The target is a DUF2007 domain-containing protein from Micromonosporaceae, or possibly one domain of it: MSNQTVPVASVSSRTEADIVAGLLRSAGIDALVSADDAGGEIGSFQLEGVSVLVAPADEAEARQILADSTS

The starting design is a 90-residue helical minibinder: NKKRRRKEAFKEFLKNAEKIAREMAGEYPDDDEIKEIVRDFRRELQDEFREFQEKIDDDDDEDTEAKLRRALLKIARRLVRKIEEAIRQQ

Predicted structure:
Amino acid sequence: MSNQTVPVASVSSRTEADIVAGLLRSAGIDALVSADDAGGEIGSFQLEGVSVLVAPADEAEARQILADSTS
Amino acid sequence: NKKRRRKEAFKEFLKNAEKIAREMAGEYPDDDEIKEIVRDFRRELQDEFREFQEKIDDDDDEDTEAKLRRALLKIARRLVRKIEEAIRQQ
Repeated sequence: MSNQTVPVASVSSRTEADIVAGLLRSAGIDALVSADDAGGEIGSFQLEGVSVLVAPADEAEARQILADSTS
Repeated sequence: NKKRRRKEAFKEFLKNAEKIAREMAGEYPDDDEIKEIVRDFRRELQDEFREFQEKIDDDDDEDTEAKLRRALLKIARRLVRKIEEAIRQQ
């Protein structure tokens, strides 16, 4: 497992991120939820949202799974 | 065996989504709008899973599974957005 991760979703709440990550995990994809206050630096008014991150090898499958959630 | 594993994976997602919905609704135990949103969510998920079980008996291809996964995610994300909007309007 490399240290690389890529964002596949950016959502407005930790709860929505947990749902997205839970679906990816149930499909066999390791997913991480990253929030700003978990040790990130604070100093920008534009640091909003919660990111769902996956390994680069899983990015294409993760994006395909998530793509239909916007309609 | 393969069909059984697919059903179990989707059952795990349904359990996780329902747990999250219960936790969100538990913060607002007296809100009738939030209660209705959770009830509708559970009904939608159960209907989609029932339809999947019927289709997997007739058609065991990857396309059917992918469609179900997308439908379940769409329903779960809609639930979260509806609850968040209901909270914001209070």

The site on the target is mostly helical, comprising T15, E16, D18, I19, V20, G22, L23, R25, S26, A27, I65, D68, S69 and T70, with S13, G28 and S71 in loops. All structures and binding outcomes here are computed predictions, not measurements.

Each mutant is built on and compared with the reference, the best design up to that point. The first reference is the starting design, which cannot be placed on the target with confidence. Residues belong to the binder unless identified as the target's.

## Mutant 1: R69M+A76G+E84Y

R69M+A76G+E84Y alters helix 3, where none of the original residues has an assignable contact. Versus the reference, the mutant is predicted to be the weaker binder. Its placement is also uncertain. Glycine may destabilize the helix, but its effect cannot be separated from the others.

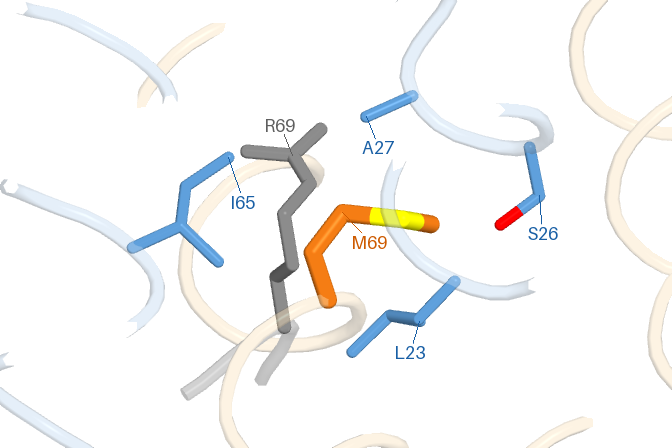
R69M near target L23, S26, A27 and I65, with the old side chain in gray, the new one in orange and target residues in blue. The close-ups each come from a single predicted structure, whose polar contacts are dashed; the description keeps to bonds found in a majority of the models.

## Mutant 2: M24A+R69A+V80A

M24A+R69A+V80A shortens one side chain in helix 1 and two in helix 3, all without known target partners. The mutant is dropped, as it is predicted to bind worse. No reliable pose emerges, so the loss of packing surface is only a possible explanation.

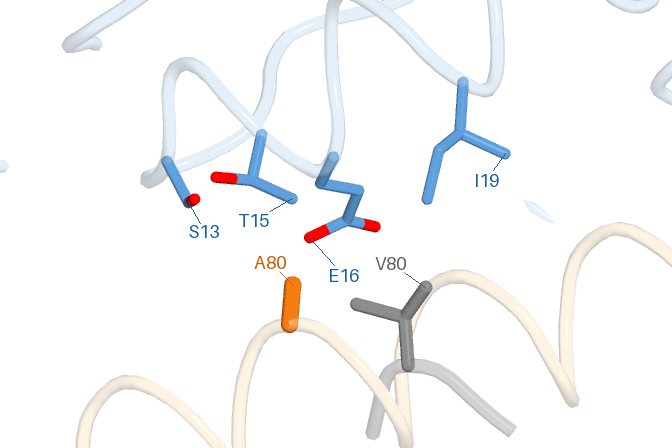
V80A with target S13, T15, E16 and I19.

## Mutant 3: M24L

M24L exchanges a flexible hydrophobic residue in helix 1, with no established contacts, for a branched one. In predicted binding, mutant and reference tie. The binding mode remains unresolved, and methionine is retained.

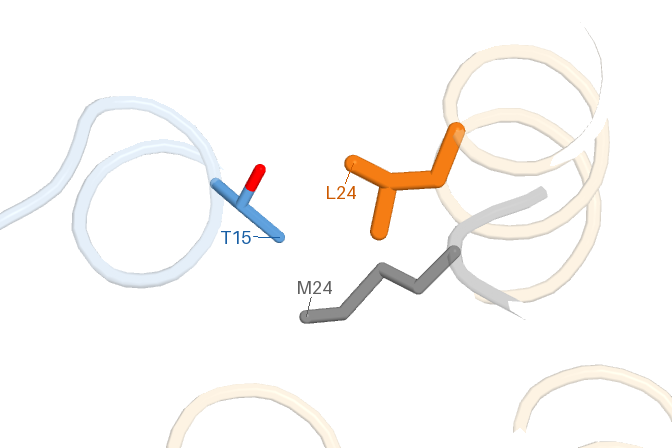
M24L with target T15.

## Mutant 4: M24S+L73N+R77S

M24S+L73N+R77S puts small polar residues in helices 1 and 3, at positions whose contacts are undefined. With these replacements made, the reference is expected to remain the better binder. The mutant has no dependable pose either. Reduced hydrophobic surface or the lower helix preference of serine and asparagine could contribute.

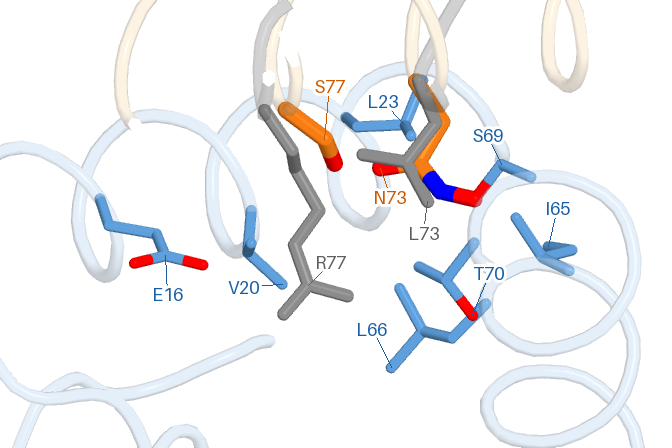
L73N and R77S with target E16, V20, L23, I65, S69 and T70 among the surrounding residues.

## Mutant 5: R70K

R70K keeps the positive charge at a helix 3 position with no identified partner. With it included, the binder is predicted to track the reference closely. Placement stays uncertain, nothing distinguishes the two basic side chains, and arginine stays.

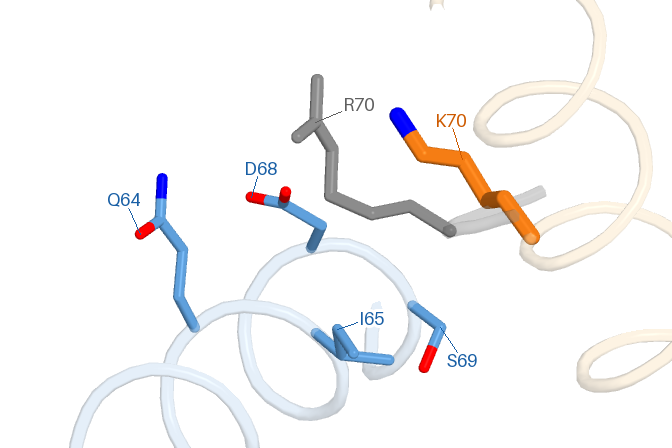
R70K with target Q64, I65, D68 and S69.

## Mutant 6: R69K

R69K makes the same exchange at the preceding position, whose contacts are likewise unknown. Versus the reference, this mutant is computed to bind more weakly. There is no trustworthy pose to show why. Because charge is conserved, the result suggests a role for arginine's reach or its flat, hydrogen-bonding guanidinium group.

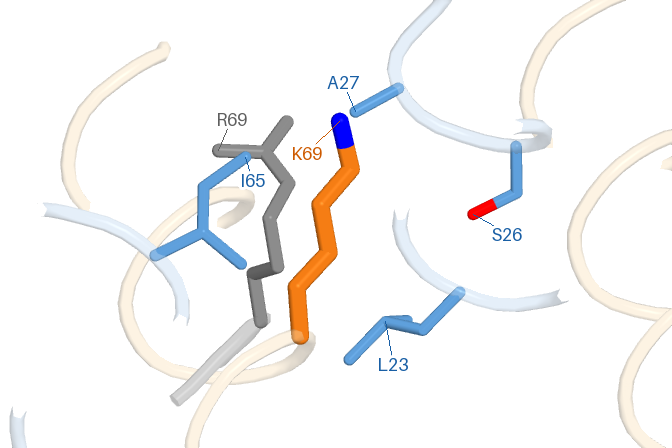
R69K with target L23, S26, A27 and I65.

## Mutant 7: F13K+M24K+V80R

F13K+M24K+V80R turns hydrophobic residues of helices 1 and 3, none with a defined target contact, into basic ones. The mutant is discarded, with worse predicted binding. Its position on the target is unreliable. Charges may disrupt a nonpolar surface needed for folding or binding, though no single replacement can be blamed.

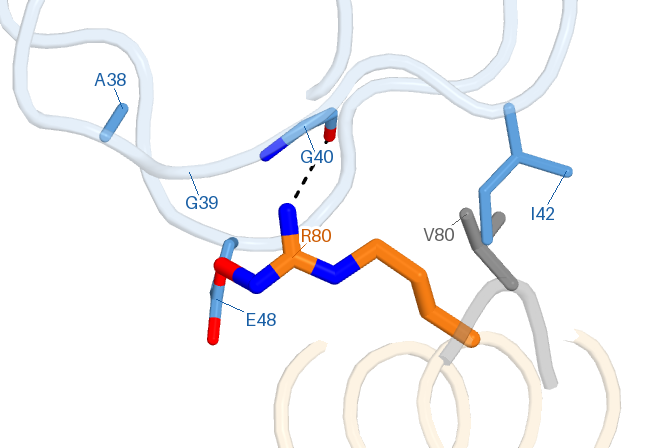
V80R with target A38, G39, G40, I42 and E48, the old binder being superimposed on the new pose.

## Mutant 8: N16Q+R69T+E84L

N16Q+R69T+E84L lengthens an amide in helix 1 and removes opposite charges from helix 3, all at positions without assigned contacts. The predicted advantage in binding goes to the reference. The pose remains unsettled. As in mutants 1, 2 and 6, the decline accompanies loss of R69, although the other replacements may contribute.

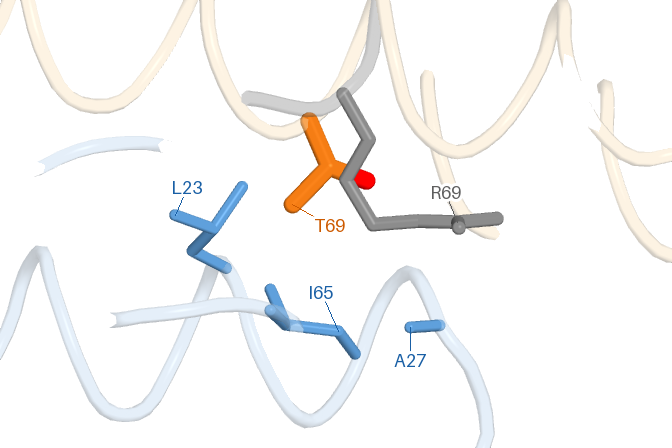
R69T with target L23, A27 and I65.

## Mutant 9: L73Q+R81Y+E84M

L73Q+R81Y+E84M makes one helix 3 position polar and two others uncharged; what the original residues touch is unknown. If these replacements are made, the reference is predicted to be the better binder. No credible interface is available to explain this. The mutant shares with mutant 4 a small or medium polar residue in place of L73.

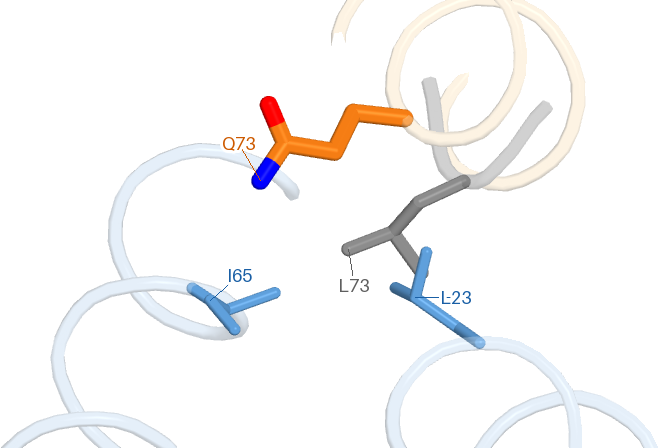
L73Q with target L23 and I65, the old binder being superimposed on the new pose.

## Mutant 10: K74Q

K74Q neutralizes a helix 3 lysine that has no established partner. With this replacement, predicted binding stays close to that of the reference. The pose is still undetermined and the charge seems dispensable here, but the replacement is not adopted.

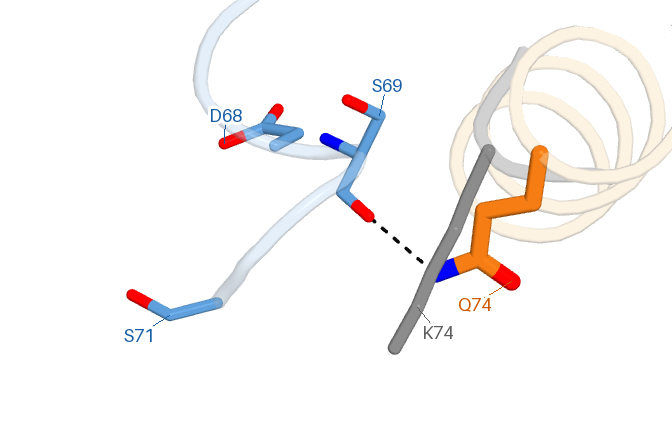
K74Q with target D68, S69 and S71.

## Mutant 11: R69D+R70K+R77H

R69D+R70K+R77H replaces three arginines of helix 3, none with assignable contacts. Versus the reference, the mutant is predicted to be the poorer binder, and it too lacks a reliable pose. R70K alone is about neutral, so suspicion falls on R77H or the charge reversal at the sensitive position 69.

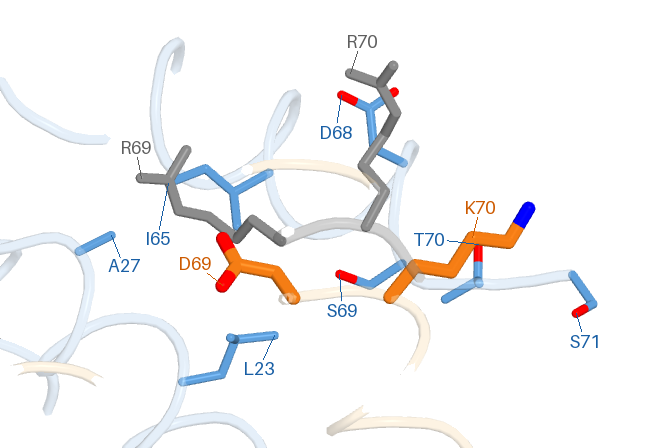
R70K and R69D with target L23, A27, I65, D68, S69, T70 and S71.

## Mutant 12: F13Y+L73Y+R77N

F13Y+L73Y+R77N introduces tyrosines in helices 1 and 3 and a short amide in helix 3, again where contacts are undefined. The prediction is no gain and no loss in binding, so the reference stands. Placement remains doubtful. An aromatic ring may be tolerated at position 73, although opposing effects could be cancelling.

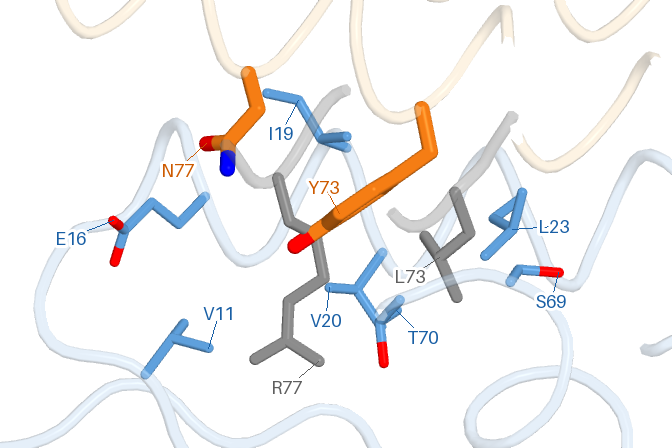
L73Y and R77N with target V11, E16, I19, V20, L23, S69 and T70.

## Mutant 13: A9R+L73F+K74Q

A9R+L73F+K74Q changes one residue in helix 1 and two in helix 3, none with known target contacts. In predicted binding, the advantage goes to the mutant, which becomes the reference with all three replacements.

A defined interface now appears. F73 rests against target I19, V20, L23, S69 and T70, R9 lies against target S26 and G28, and Q74 only grazes target S69. The phenyl ring plausibly anchors the binder on the nonpolar patch formed by target I19, V20 and L23. K74Q alone makes little difference, which points toward A9R or L73F, but neither is tested separately.

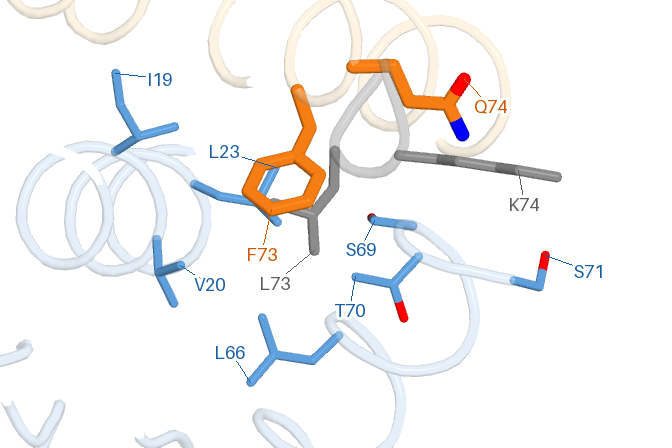
L73F and K74Q with target I19, V20, L23, L66, S69, T70 and S71.

## Mutant 14: R77M

R77M replaces a helix 3 arginine that makes only marginal contact with target E16 and T70. With this replacement, the reference is predicted to be outperformed by a wide margin, and the mutant takes its place.

M77 packs against target E16 and I19, and V80 also settles onto target I19. Methionine probably suits this spot because its long, flexible, uncharged side chain can cover both the isoleucine and the aliphatic part of the glutamate. The gain comes even though E84 now sits close to the like charge of target E16.

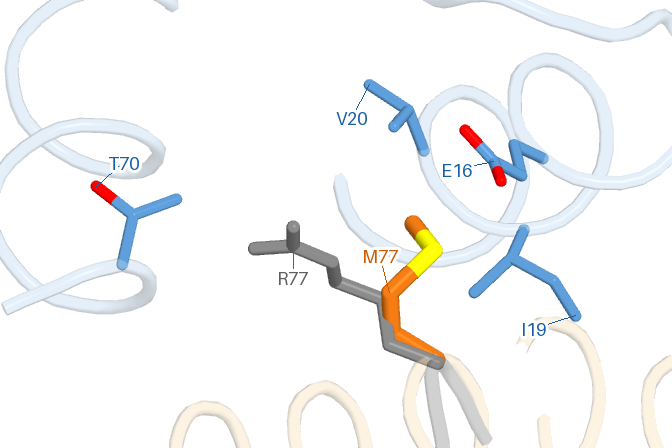
R77M with target E16, I19, V20 and T70.

## Mutant 15: A17F

A17F enlarges a helix 1 alanine that just brushes target I19. With it included, the binder is expected to underperform the reference, so alanine stays.

F17 does pack against target I19, but F13 leaves that residue for target S26. F10 loses its packing on target S26, and I20 loses target T15. The ring seems to gain its contact by displacing neighbors, at a net cost to helix 1.

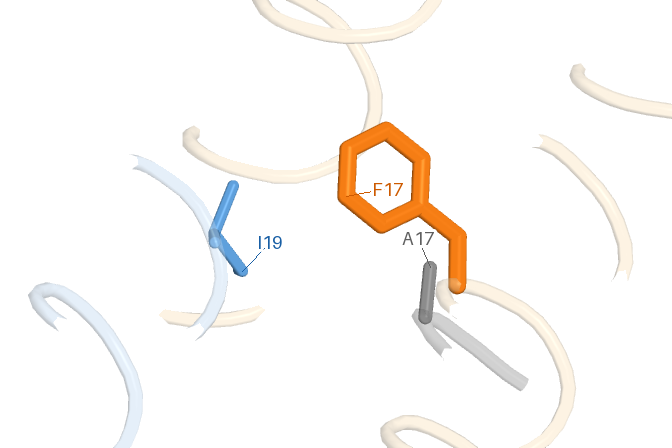
A17F with target I19.

## Mutant 16: V80L

V80L adds a carbon to a helix 3 valine that sits against target T15 and I19. Versus the reference, the mutant is predicted to bind less well and is not kept.

L80 retains those contacts and also reaches target E16, so the contacts do not explain the decline. The longer side chain may crowd a space that valine already fills.

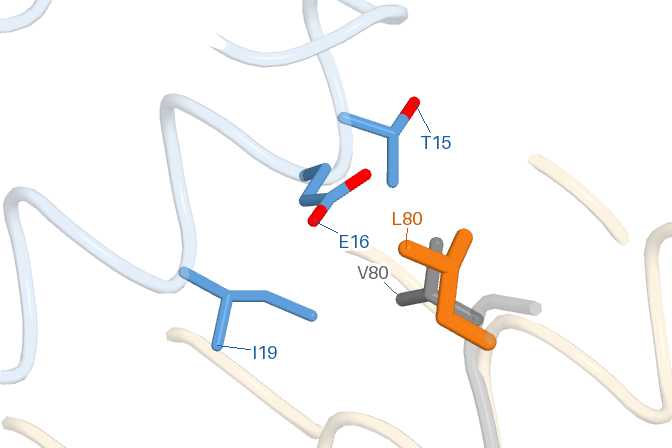
V80L with target T15, E16 and I19.

## Mutant 17: A66R

A66R places a long basic side chain at a helix 3 position with no persistent target contact. The mutant is predicted to bind better and is kept as the new reference.

R66 lies against target D68, and V80 gains contact with target E16. A positive charge near the aspartate may help, although no salt bridge is seen.

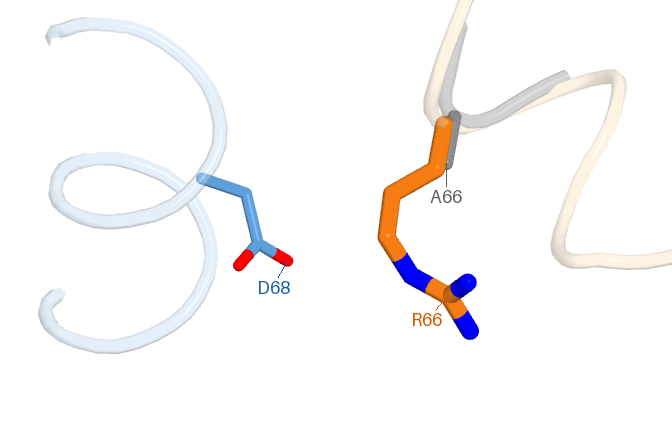
A66R with target D68.

## Mutant 18: F52G+D58K+E62L

F52G+D58K+E62L removes a ring and reverses a charge in helix 2, and removes an acid from helix 3. None of the original residues contacts the target consistently. The predicted binding advantage lies with the mutant, and all three replacements carry forward.

The new residues also make no lasting target contact. Elsewhere, R69 gains a hydrogen bond to the backbone of target S26, while F10 no longer packs on target S26 nor R66 on target D68. The benefit is presumably indirect, through a shift in the helices or a more positive charge facing an acidic target, and cannot be assigned to one replacement.

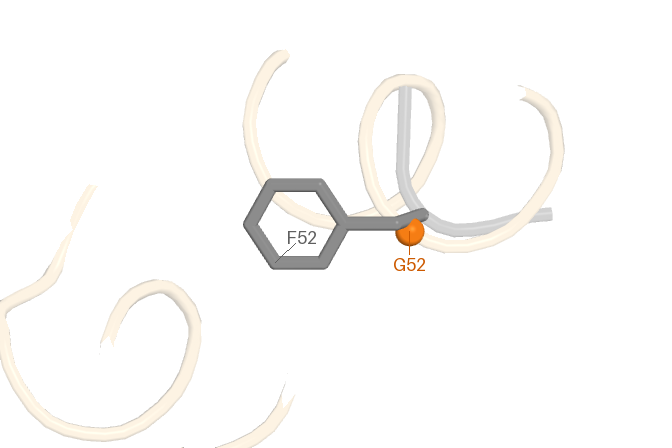
F52G, with no target residue close enough to be drawn.

## Mutant 19: F10M+R69K+M77V

F10M+R69K+M77V alters helices 1 and 3. F10 only skims target S26, and M77 packs against target E16 and I19. R69 lies along target L23 and A27 and hydrogen-bonds to target S26, including its backbone. With these replacements made, the reference is predicted to be the better binder by far and is retained.

M10 has no stable contact, K69 loses the hydrogen bonds and merely grazes target S26, and V77 hardly reaches target E16 and I19. R9 also loses target G28, and E84 its packing on target E16. Lysine probably cannot reproduce arginine's bonding, consistent with mutant 6, and valine appears too short to stand in for methionine. Their separate costs are unknown.

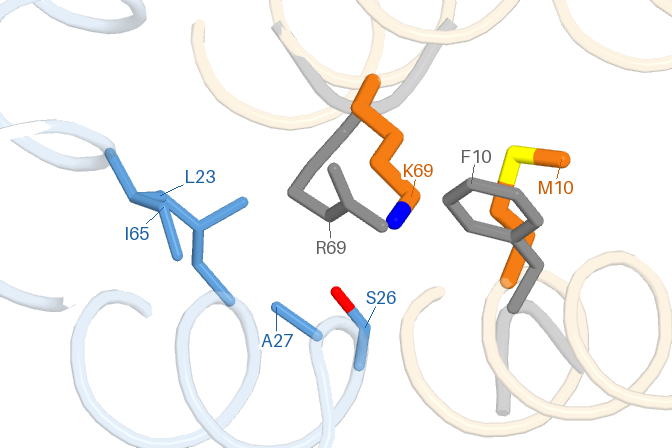
R69K and F10M with target L23, S26, A27 and I65.

## The final design and the target's preferences

The best design overall is mutant 18, which carries A9R+F52G+D58K+E62L+A66R+L73F+K74Q+R77M. It has a confidently modelled interface and far better predicted binding than the starting design.

Final sequence: NKKRRRKERFKEFLKNAEKIAREMAGEYPDDDEIKEIVRDFRRELQDEFREGQEKIDKDDDLDTERKLRRALFQIAMRLVRKIEEAIRQQ

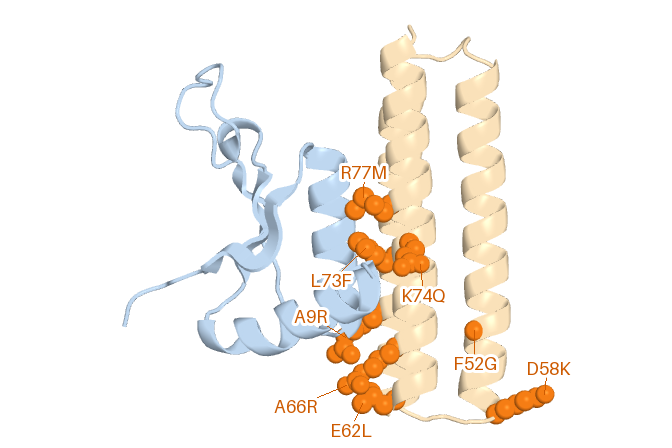
The whole final complex, with the target in pale blue, the binder in pale orange and side chains that differ from the start as orange spheres.

The predictions favor a nonpolar face, formed by helices 1 and 3, centered on target I19. F73 covers the patch at target I19, V20 and L23, while F13 meets target I19, G22 and L23. A long, uncharged side chain at position 77 gives the clearest single gain. Compact residues suit positions 17 and 80, and A76 also fits against target I19. I20 and M24 extend the face to target T15.

Around this center, the predictions favor polar side chains with reach. Position 69 calls for arginine, which bonds to target S26; every mutant lacking it is predicted to bind worse. R9 covers target S26 and G28. R70 bonds to the backbone of target D68 and S71, and Q74 to that of target S69. R81 forms a salt bridge with target E16, and E84 hydrogen-bonds to target S13 and T15 despite its closeness to that same glutamate. Arginine is also favored over alanine at position 66, though its contact does not persist.

The predictions argue against lysine in place of R69, a return to arginine at position 77, and added bulk such as F17 or L80. On the less direct evidence of combined replacements, they also disfavor shortening M77, putting asparagine or glutamine at position 73, and charging the nonpolar face.